Sequential redesign of an 88-residue helical minibinder against a cold-shock domain protein

The target was a member of the cold-shock DNA-binding protein family from Hyphomicrobiales; such domains typically bind single-stranded nucleic acids through exposed aromatic residues. All structures and binding outcomes reported here were computed from predicted interfaces, and none has been measured.

Target sequence: MNFFCVTITRNVRVCALEKNMTTGTVKWFNGQKGFGFIQPDDGGNDVFVHVSAVERAGLAGLAEGQKVNFELKTDKMRGKVSAENLSLA

Starting design: SFYIEMAARRKLREARALKTEKDLVVLLADFALSRPARDQKMILNTFKHGVSKSVFRQAVMAVKYMAELQGGGEGEEEMNFNFEDDDQ

This is the structural model for those sequences.
């Protein structure tokens, strides 16, 4: 427990743990099939979201046009990107 | 194979009546997921030229992610933080 991973830069206090959070708009979500897509505000490709991530956020579902904050979960080995850590914006 | 391609083309014609991208993506992904994993790539390739780029990308992503979830939970996925060892 001696050395945690720290970011060493010119400013020693830069080690703020900011998540890779993005804001986007729900393009559509189908609760019966358990998935949908979010359009990121930055104009990137639509991001897949599974109902399990919606449920983990405490939401009953997503509505078209709903603004949300989310984290991009990237799996480079499988070439997948999905939305996690959702919250209403 | 020819039979898989013909079934996919038939499904694509059926899907054109839906008129919305979300319903189209759901129908196509559901059809592909109902088939063995070895056929799913061929089915998606057959869809590729019959739908918009947006629909195709969404269908591919949906099949890829949902097939993994349906594949029995053997996946990975414990969080990286739980278990992260670079030691030999």
């Amino acid at each position: 427990m001696n050395f945690f991973c720290v970011t060493i830069t010119r400013n020693v206090r830069v080690c703020a743990l900011e998540k890779n959070m993005t804001t986007g708009t729900v393009k559509w979500f189908n609760g019966q099939k358990g998935f949908g897509f979010i359009q990121p505000d930055d104009g990137g490709n639509d991001v897949f979201v599974h109902v399990s991530a919606v449920e983990r956020a405490g939401l009953a579902g997503l509505a078209e046009g709903q603004k949300v904050n989310f984290e991009l979960k990237t799996d480079k080995m499988r070439g997948k990107v999905s939305a996690e850590n959702l919250s209403l914006a | 194979s020819f039979y898989i391609e013909m079934a996919a083309r038939r499904k694509l014609r059926e899907a054109r009546a839906l008129k919305t991208e979300k319903d189209l993506v759901v129908l196509l992904a559901d059809f592909a997921l109902s088939r063995p994993a070895r056929d799913q790539k061929m089915i998606l390739n057959t869809f590729k030229h019959g739908v918009s780029k947006s629909v195709f990308r969404q269908a591919v992503m949906a099949v890829k992610y949902m097939a993994e979830l349906q594949g029995g939970g053997e996946g990975e996925e414990e969080m990286n933080f739980n278990f992260e060892d670079d030691d030999q």

In its predicted complex, the starting binder used helices 2 and 4 to cover a surface of the target built from aromatic side chains and ringed by lysines and an arginine. From helix 2, binder K22, V25 and V26 packed on target W28, with V26 also reaching N30 and K33. K22 formed a salt bridge with target E64, and binder D30 formed one with target K33. From helix 4, binder Q58, M61, A62, Y65, M66 and L69 lay along target W28, F35, F37, F48 and H50. Binder K64 packed on target K80, R57 packed on N45, and E68 formed salt bridges with R78 and K80. Each trial below altered the best design so far, called the incumbent.

Trial 1 combined M61L and L69H, both on helix 4. Binder M61 had packed on target F37, and L69 on target H50. The pair was predicted to be neutral, and the starting design remained the incumbent. L61 still packed on F37 and H69 on H50, while the side chain of binder R57 gained a hydrogen bond to the backbone of target D46. The retained packing probably explains the small effect.

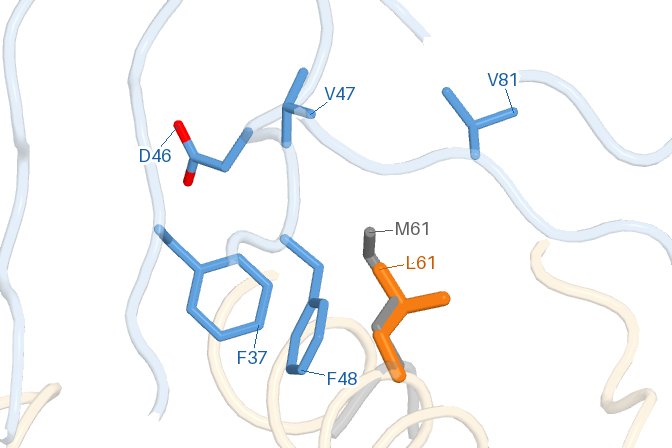
Close-up of M61L, with the old side chain in gray, the new one in orange and target residues including F37, D46 and F48 in blue. Each close-up shows one of several predicted models, with close polar atoms joined by dashes; only those that persist from model to model count as bonds in the text.

Trial 2 combined A62M and E68R on helix 4. Binder A62 had packed on target F35, and E68 had bridged target R78 and K80. The variant was far inferior by the score, and the incumbent stood. M62 kept the contact with F35, but R68 now sat near R78 with the same charge and merely packed on K80. Binder V26 lost N30, and M66 lost F35 and F48. Charge repulsion at position 68 is a likely contributor, though the larger residue at 62 was not tested separately.

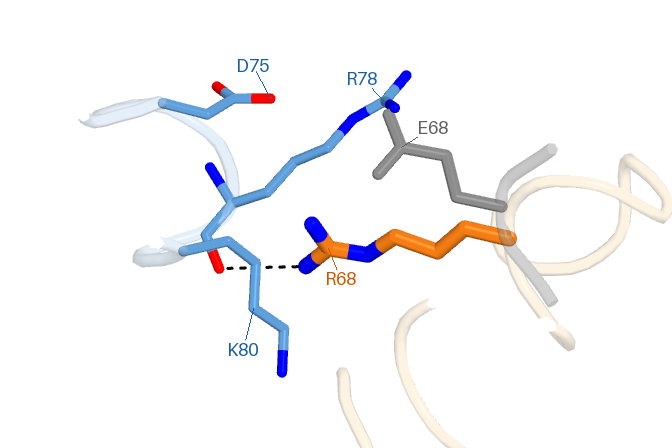
Close-up of E68R with target D75, R78 and K80.

Trial 3 made four mutations: F2S on helix 1, K22S on helix 2, and Q58M and M61Q on helix 4. Binder F2 had no steady contact with the target. K22 had packed on target W28 and paired with E64; Q58 had hydrogen-bonded to W28 and D46 while packing on W28 and F37; M61 had packed on F37. The combination was predicted to be beneficial, and all four changes were carried forward. S22 still packed on W28 without the salt bridge. M58 packed on W28, F37 and D46, and the side chain of Q61 packed on F37 and hydrogen-bonded to the backbone of G79 and V81. Apolar M58 plausibly suited the aromatic surface, but the gain cannot be assigned to one change.

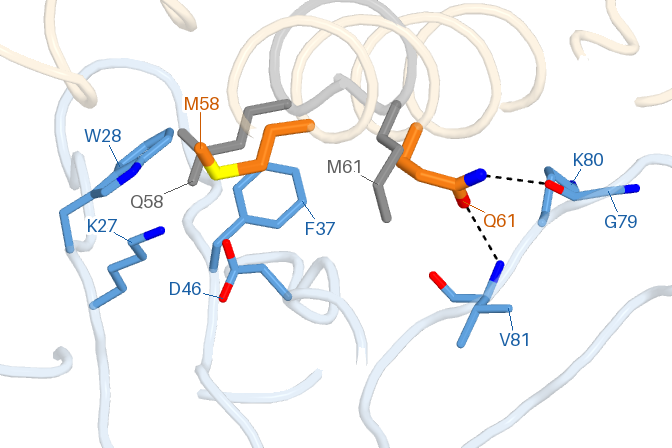
Close-up of Q58M and M61Q with target residues including W28, F37, D46, G79 and V81.

Trial 4 applied S22K and V26M on helix 2, K64L on helix 4 and E77D in the C-terminal loop. In the incumbent, binder S22 packed on target W28, and V26 on W28, N30 and K33. The side chain of K64 hydrogen-bonded to the backbone of R78 and G79 and packed on K80, whereas E77 had no steady contact. Predicted affinity was lower, and none of the four was kept. K22 still packed on W28, and M26 added F35 to its earlier neighbors. L64 packed on K80 but, having no polar group in its side chain, could not replace the hydrogen bonds, which may have contributed to the loss. D77 remained without steady contact.

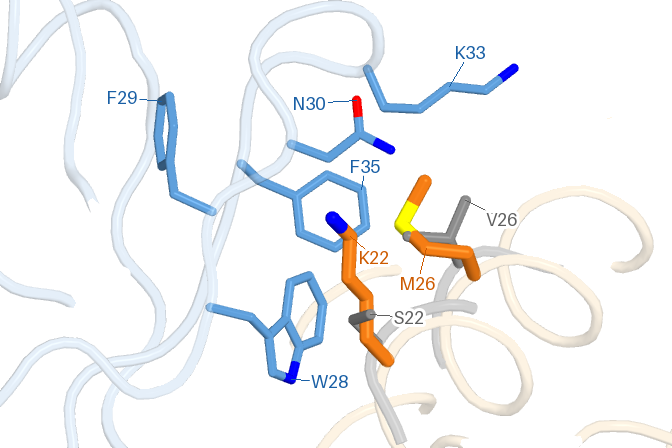
Close-up of V26M and S22K with target residues including W28, N30, K33 and F35.

Trial 5 paired Y65G on helix 4 with E77D in the loop. Binder Y65 had packed on target F48, H50 and S82, and E77 had touched nothing steadily. The variant was much less likely to bind, by the model, and the incumbent was retained. The binder shifted on the target. G65 kept only a hydrogen bond from its own backbone to H50, and D77 made no steady contact. Binder E21 lost its salt bridge with K27, S22 lost W28, and V25 moved from W28 to F37. New contacts included D30 packing on K33 and Q61 on F48. Loss of the large aromatic side chain is the likeliest cause, since the other mutated residue touched nothing.

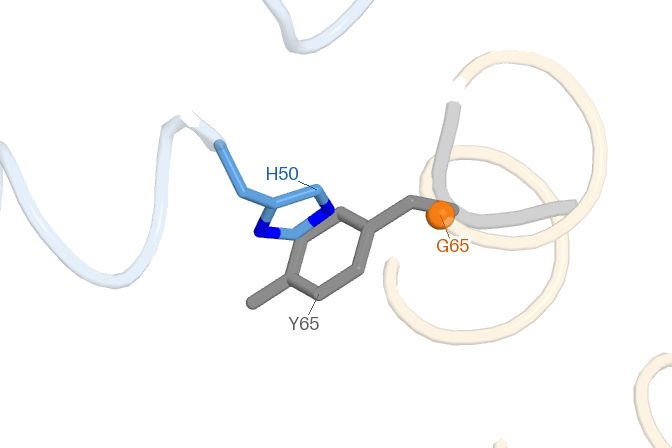
Close-up of Y65G with target H50, the old binder laid onto the new pose.

Trial 6 introduced E21G on helix 2, A62G and L69F on helix 4, and E77D in the loop. Binder E21 had formed a salt bridge with target K27, A62 had packed on F35 and F48, and L69 on H50; E77 had no steady contact. The set was predicted to be strongly deleterious and was dropped. The model did not place this variant reliably, so its new contacts cannot be described. Removing the negative charge opposite K27 may have hurt, but the trial does not separate the mutations.

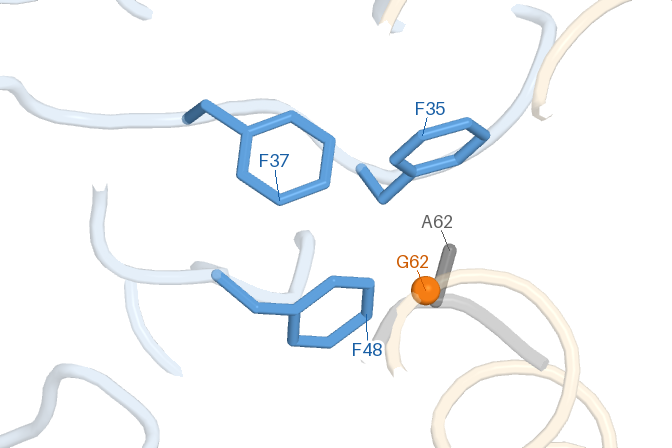
Close-up of A62G with target F35, F37 and F48.

Trial 7 combined V26I on helix 2 with S54K, K64Q and E68D on helix 4. Binder V26 packed on target W28, N30 and K33, and S54 lay only at the margin of K27 and D46. K64 hydrogen-bonded to the backbone of R78 and G79 and packed on K80, while E68 bridged R78 and K80. The variant was superior by the score and became the incumbent with all four mutations. I26 kept its neighbors and added F35, and D68 preserved both salt bridges. K54 came near K27 despite their like charge, and Q64 made only slight contact with G79 and K80. Elsewhere, binder E21 gained a hydrogen bond to W28, M58 exchanged W28 for K27, and Q61 exchanged its backbone partners G79 and V81 for D46. The larger apolar side chain at 26 is one plausible source of the gain, but it was not isolated.

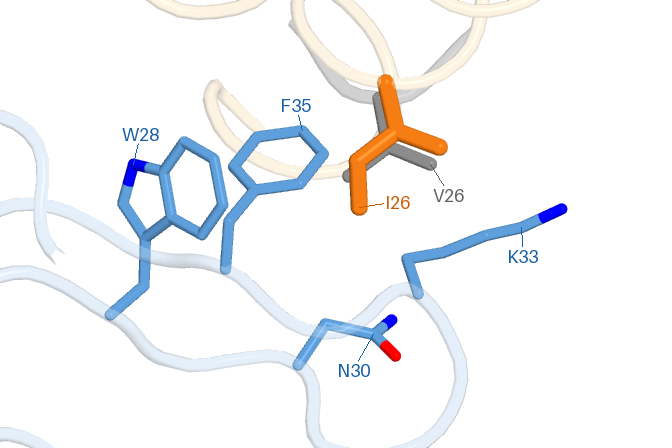
Close-up of V26I with target W28, N30, K33 and F35.

Trial 8 tested E21G and D30S on helix 2 with R57L and M58I on helix 4. Binder E21 paired with target K27 and hydrogen-bonded to W28, and D30 packed on and bridged K33. R57 lay at the edge of N45, while M58 packed on K27, F37 and D46. Predicted affinity was far lower, and the incumbent was unchanged. No dependable arrangement emerged from which to read new contacts. Two acidic side chains facing target lysines had been lost together, a likely but unproven part of the problem.

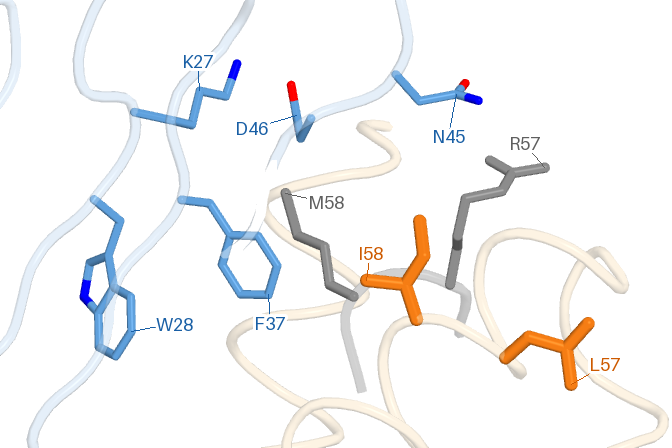
Close-up of M58I and R57L with target residues including K27, F37, N45 and D46.

Trial 9 combined E21D and S22P on helix 2 with Q61M and A62Q on helix 4. Binder E21 held target K27 and W28, and S22 packed on W28. Q61 packed on F37 and F48 and hydrogen-bonded through its side chain to the backbone of D46 and F48, while A62 packed on F35 and F48. This was predicted to be highly deleterious, and nothing was carried forward. D21 lost steady contact with the target. P22, M61 and Q62 kept the old packing, but M61 had no hydrogen bonds. Y65 lost K80 and S82 while gaining a hydrogen bond to S52, and M66 lost F48. The shorter acid at 21 and the apolar residue at 61 both gave up polar contacts, which probably contributed.

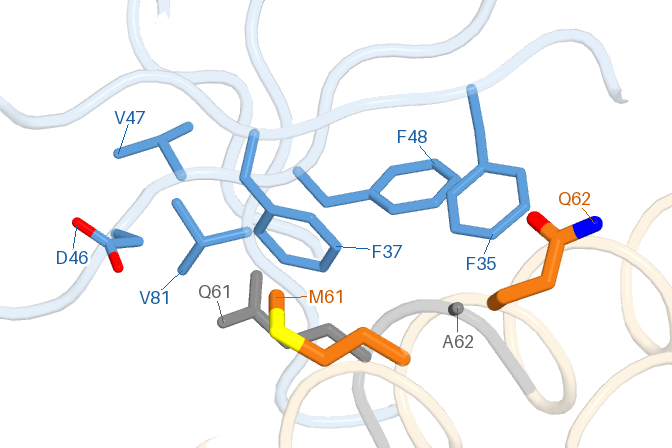
Close-up of Q61M and A62Q with target residues including F35, F37, D46 and F48.

Trial 10 applied S22A on helix 2 and R57K, M58V and M66Q on helix 4. Binder S22 packed on target W28, R57 made marginal contact with N45, M58 packed on K27, F37 and D46, and M66 on F48 and H50. The model rated the variant far less likely to bind, leaving the incumbent in place. Its position on the target was too uncertain for contacts to be assigned. A polar side chain at 66, beside aromatic F48, may have been unfavorable, but three other changes accompanied it.

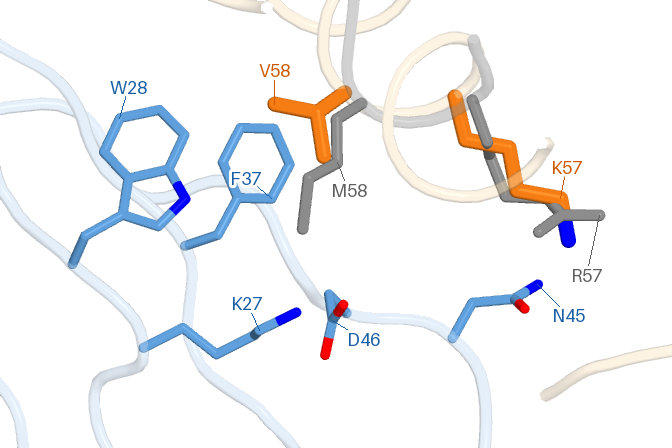
Close-up of M58V and R57K with target residues including K27, F37, N45 and D46, the variant laid onto the earlier design's pose.

Trial 11 introduced S22W on helix 2 and M58L, Q61F and D68W on helix 4. Binder S22 packed on target W28, and M58 on K27, F37 and D46. Q61 joined packing on F37 and F48 to hydrogen bonds with the backbone of D46 and F48, and D68 bridged R78 and K80. The result was far inferior by the score, so the incumbent stayed. Again, the predicted placement was too unreliable to give new contacts. Loss of the negative charge at 68 is a reasonable partial explanation.

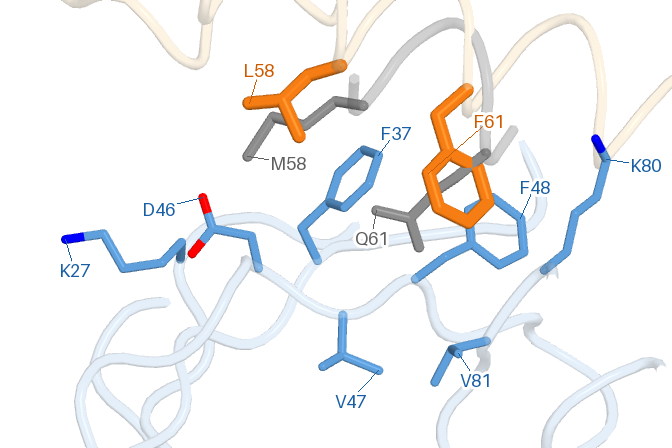
Close-up of Q61F and M58L with target residues including K27, F37, D46 and F48.

Trial 12 paired I26W on helix 2 with D68Y on helix 4. Binder I26 packed on target W28, N30, K33 and F35, and D68 packed on and bridged R78 and K80. The pair was predicted to be severely deleterious and was not adopted. W26 touched the same four residues, whereas Y68 packed on R78 and K80 without salt bridges. Q61 lost its hydrogen bonds to the backbone of D46 and F48 and its packing on F48, while M66 gained F35. Uncharged Y68 could not replace the acid's ionic contacts, a probable contributor.

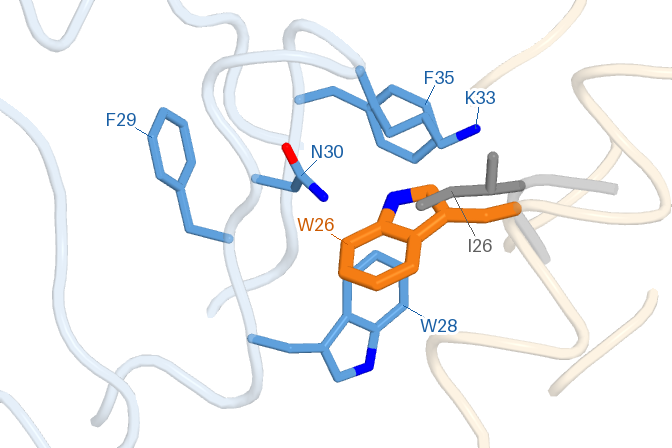
Close-up of I26W with target residues including W28, N30, K33 and F35.

Trial 13 combined F56I and A59L on helix 4. Neither binder F56 nor A59 had a steady contact with the target. The pair was predicted to be beneficial, and both mutations entered the incumbent. I56 and L59 also made no steady contact with the target, so the interface does not explain the improvement.

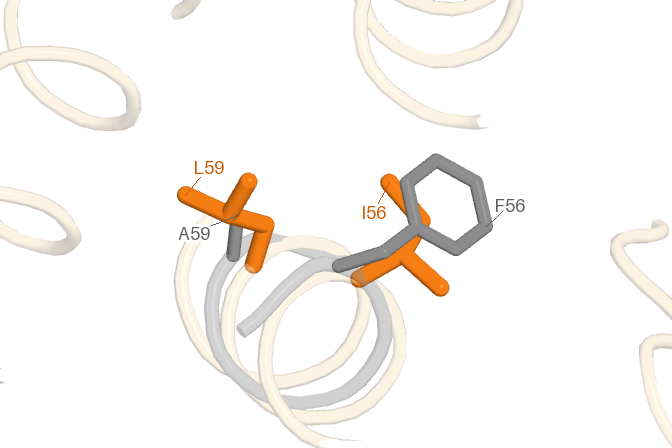
Close-up of F56I and A59L, with no target residue close enough to be drawn.

Trial 14 paired E21W on helix 2 with R57K on helix 4. Binder E21 formed a salt bridge with target K27 and a hydrogen bond to W28, and R57 packed on N45. Predicted affinity was much lower, and the incumbent was kept. W21 packed on K27 without the ionic contact, and K57 only grazed N45. Q61 again lost F48 and its hydrogen bonds to the backbone of D46 and F48, while M66 gained F35. Replacing the acid with a neutral residue beside K27 is the more likely cause, though R57K was not tested alone.

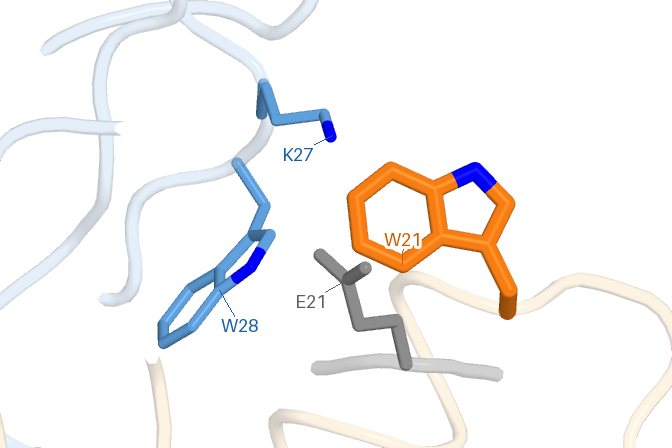
Close-up of E21W with target K27 and W28.

Trial 15 made four mutations: V25T on helix 2, Y65R and L69K on helix 4, and E78Q in the loop. Binder V25 packed on target W28, Y65 on F48, H50, K80 and S82, and L69 on H50; E78 had no steady contact. The variant was far less likely to bind, by the model, and was set aside. It had no trustworthy placement from which to list contacts. Adding positive charge at 65, near K80, was probably unfavorable, but the effects were not separated.

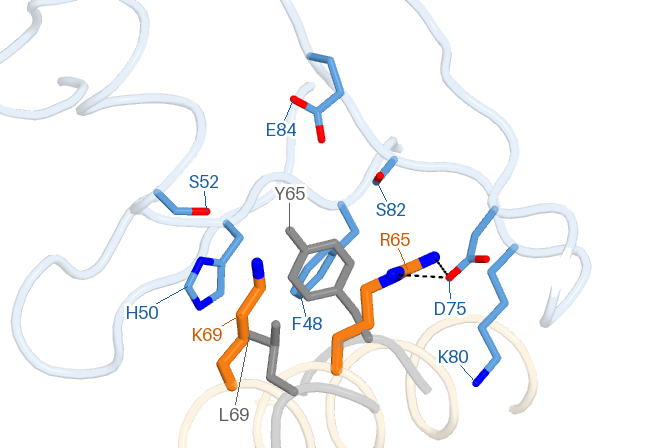
Close-up of Y65R and L69K with target residues including F48, H50, K80 and S82.

Trial 16 paired E21R on helix 2 with D68S on helix 4. Binder E21 held target K27 and W28, and D68 bridged R78 and K80 while packing on K80. The outcome was strongly deleterious by prediction, and the incumbent did not change. R21 packed on W28 but placed like charge near K27, S68 had no steady contact, and Q64 lost G79. Both changes removed a negative charge facing the target's basic residues, the likely reason for the drop.

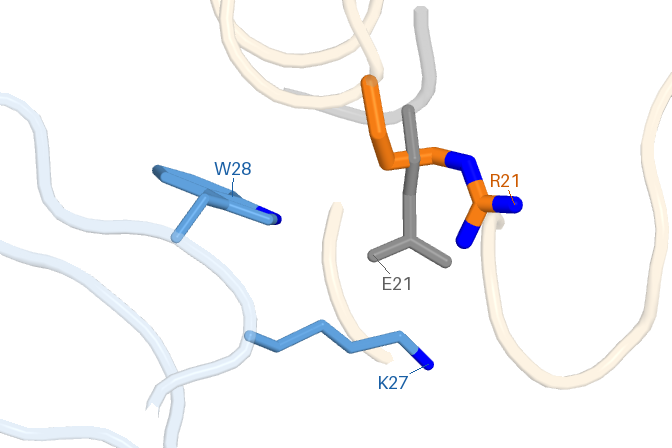
Close-up of E21R with target K27 and W28.

The best design overall was therefore the one from trial 13, which carried F2S, K22S, V26I, S54K, F56I, Q58M, A59L, M61Q, K64Q and E68D. It was far superior to the starting design by the score.

Final design: SSYIEMAARRKLREARALKTESDLVILLADFALSRPARDQKMILNTFKHGVSKKVIRMLVQAVQYMADLQGGGEGEEEMNFNFEDDDQ

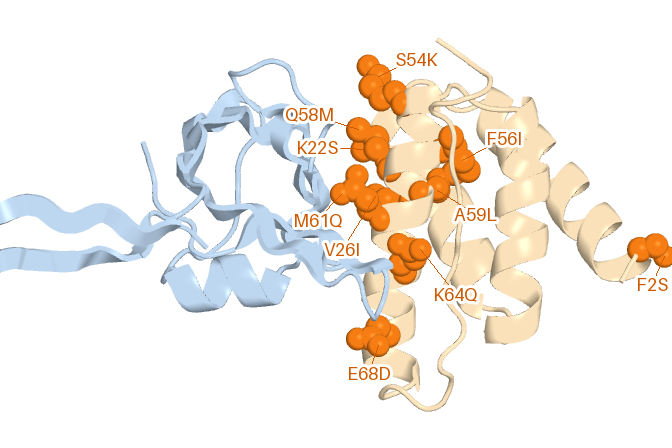
The whole final complex, with the target in pale blue, the binder in pale orange and the side chains that differ from the start as orange spheres.

The predictions favor a binder that joins apolar packing on the target's aromatic surface to acids facing its basic rim. Glutamate at binder 21 suits target K27 and W28; glycine, aspartate, tryptophan and arginine there all appeared in far inferior variants, though never alone. Position 68 wants an acid for R78 and K80: glutamate and aspartate both served, while every variant with arginine, tryptophan, tyrosine or serine fared much worse. D30, opposite K33, appears worth keeping on thinner evidence.

Between these charges, Y65 is the best-supported aromatic anchor, over F48 and H50. Position 26 favors a mid-sized apolar residue, valine or isoleucine, against W28 and F35; methionine and tryptophan came in weaker combinations. At 58, methionine packed well on F37, and no variant with isoleucine, valine or leucine held up. A62 and M66 are best left alone, since every group that changed them scored far lower. Position 61 is less clear: methionine and leucine were equivalent in the starting design, but glutamine added hydrogen bonds to the target's backbone, and later groups replacing it did poorly. Position 22 tolerated lysine or serine, and 64 lysine or glutamine.

The main things to avoid are positive charge at 21, 65 or 68 and loss of the tyrosine at 65. Most of these lessons come from combined mutations, so they remain predictions to be tested one residue at a time.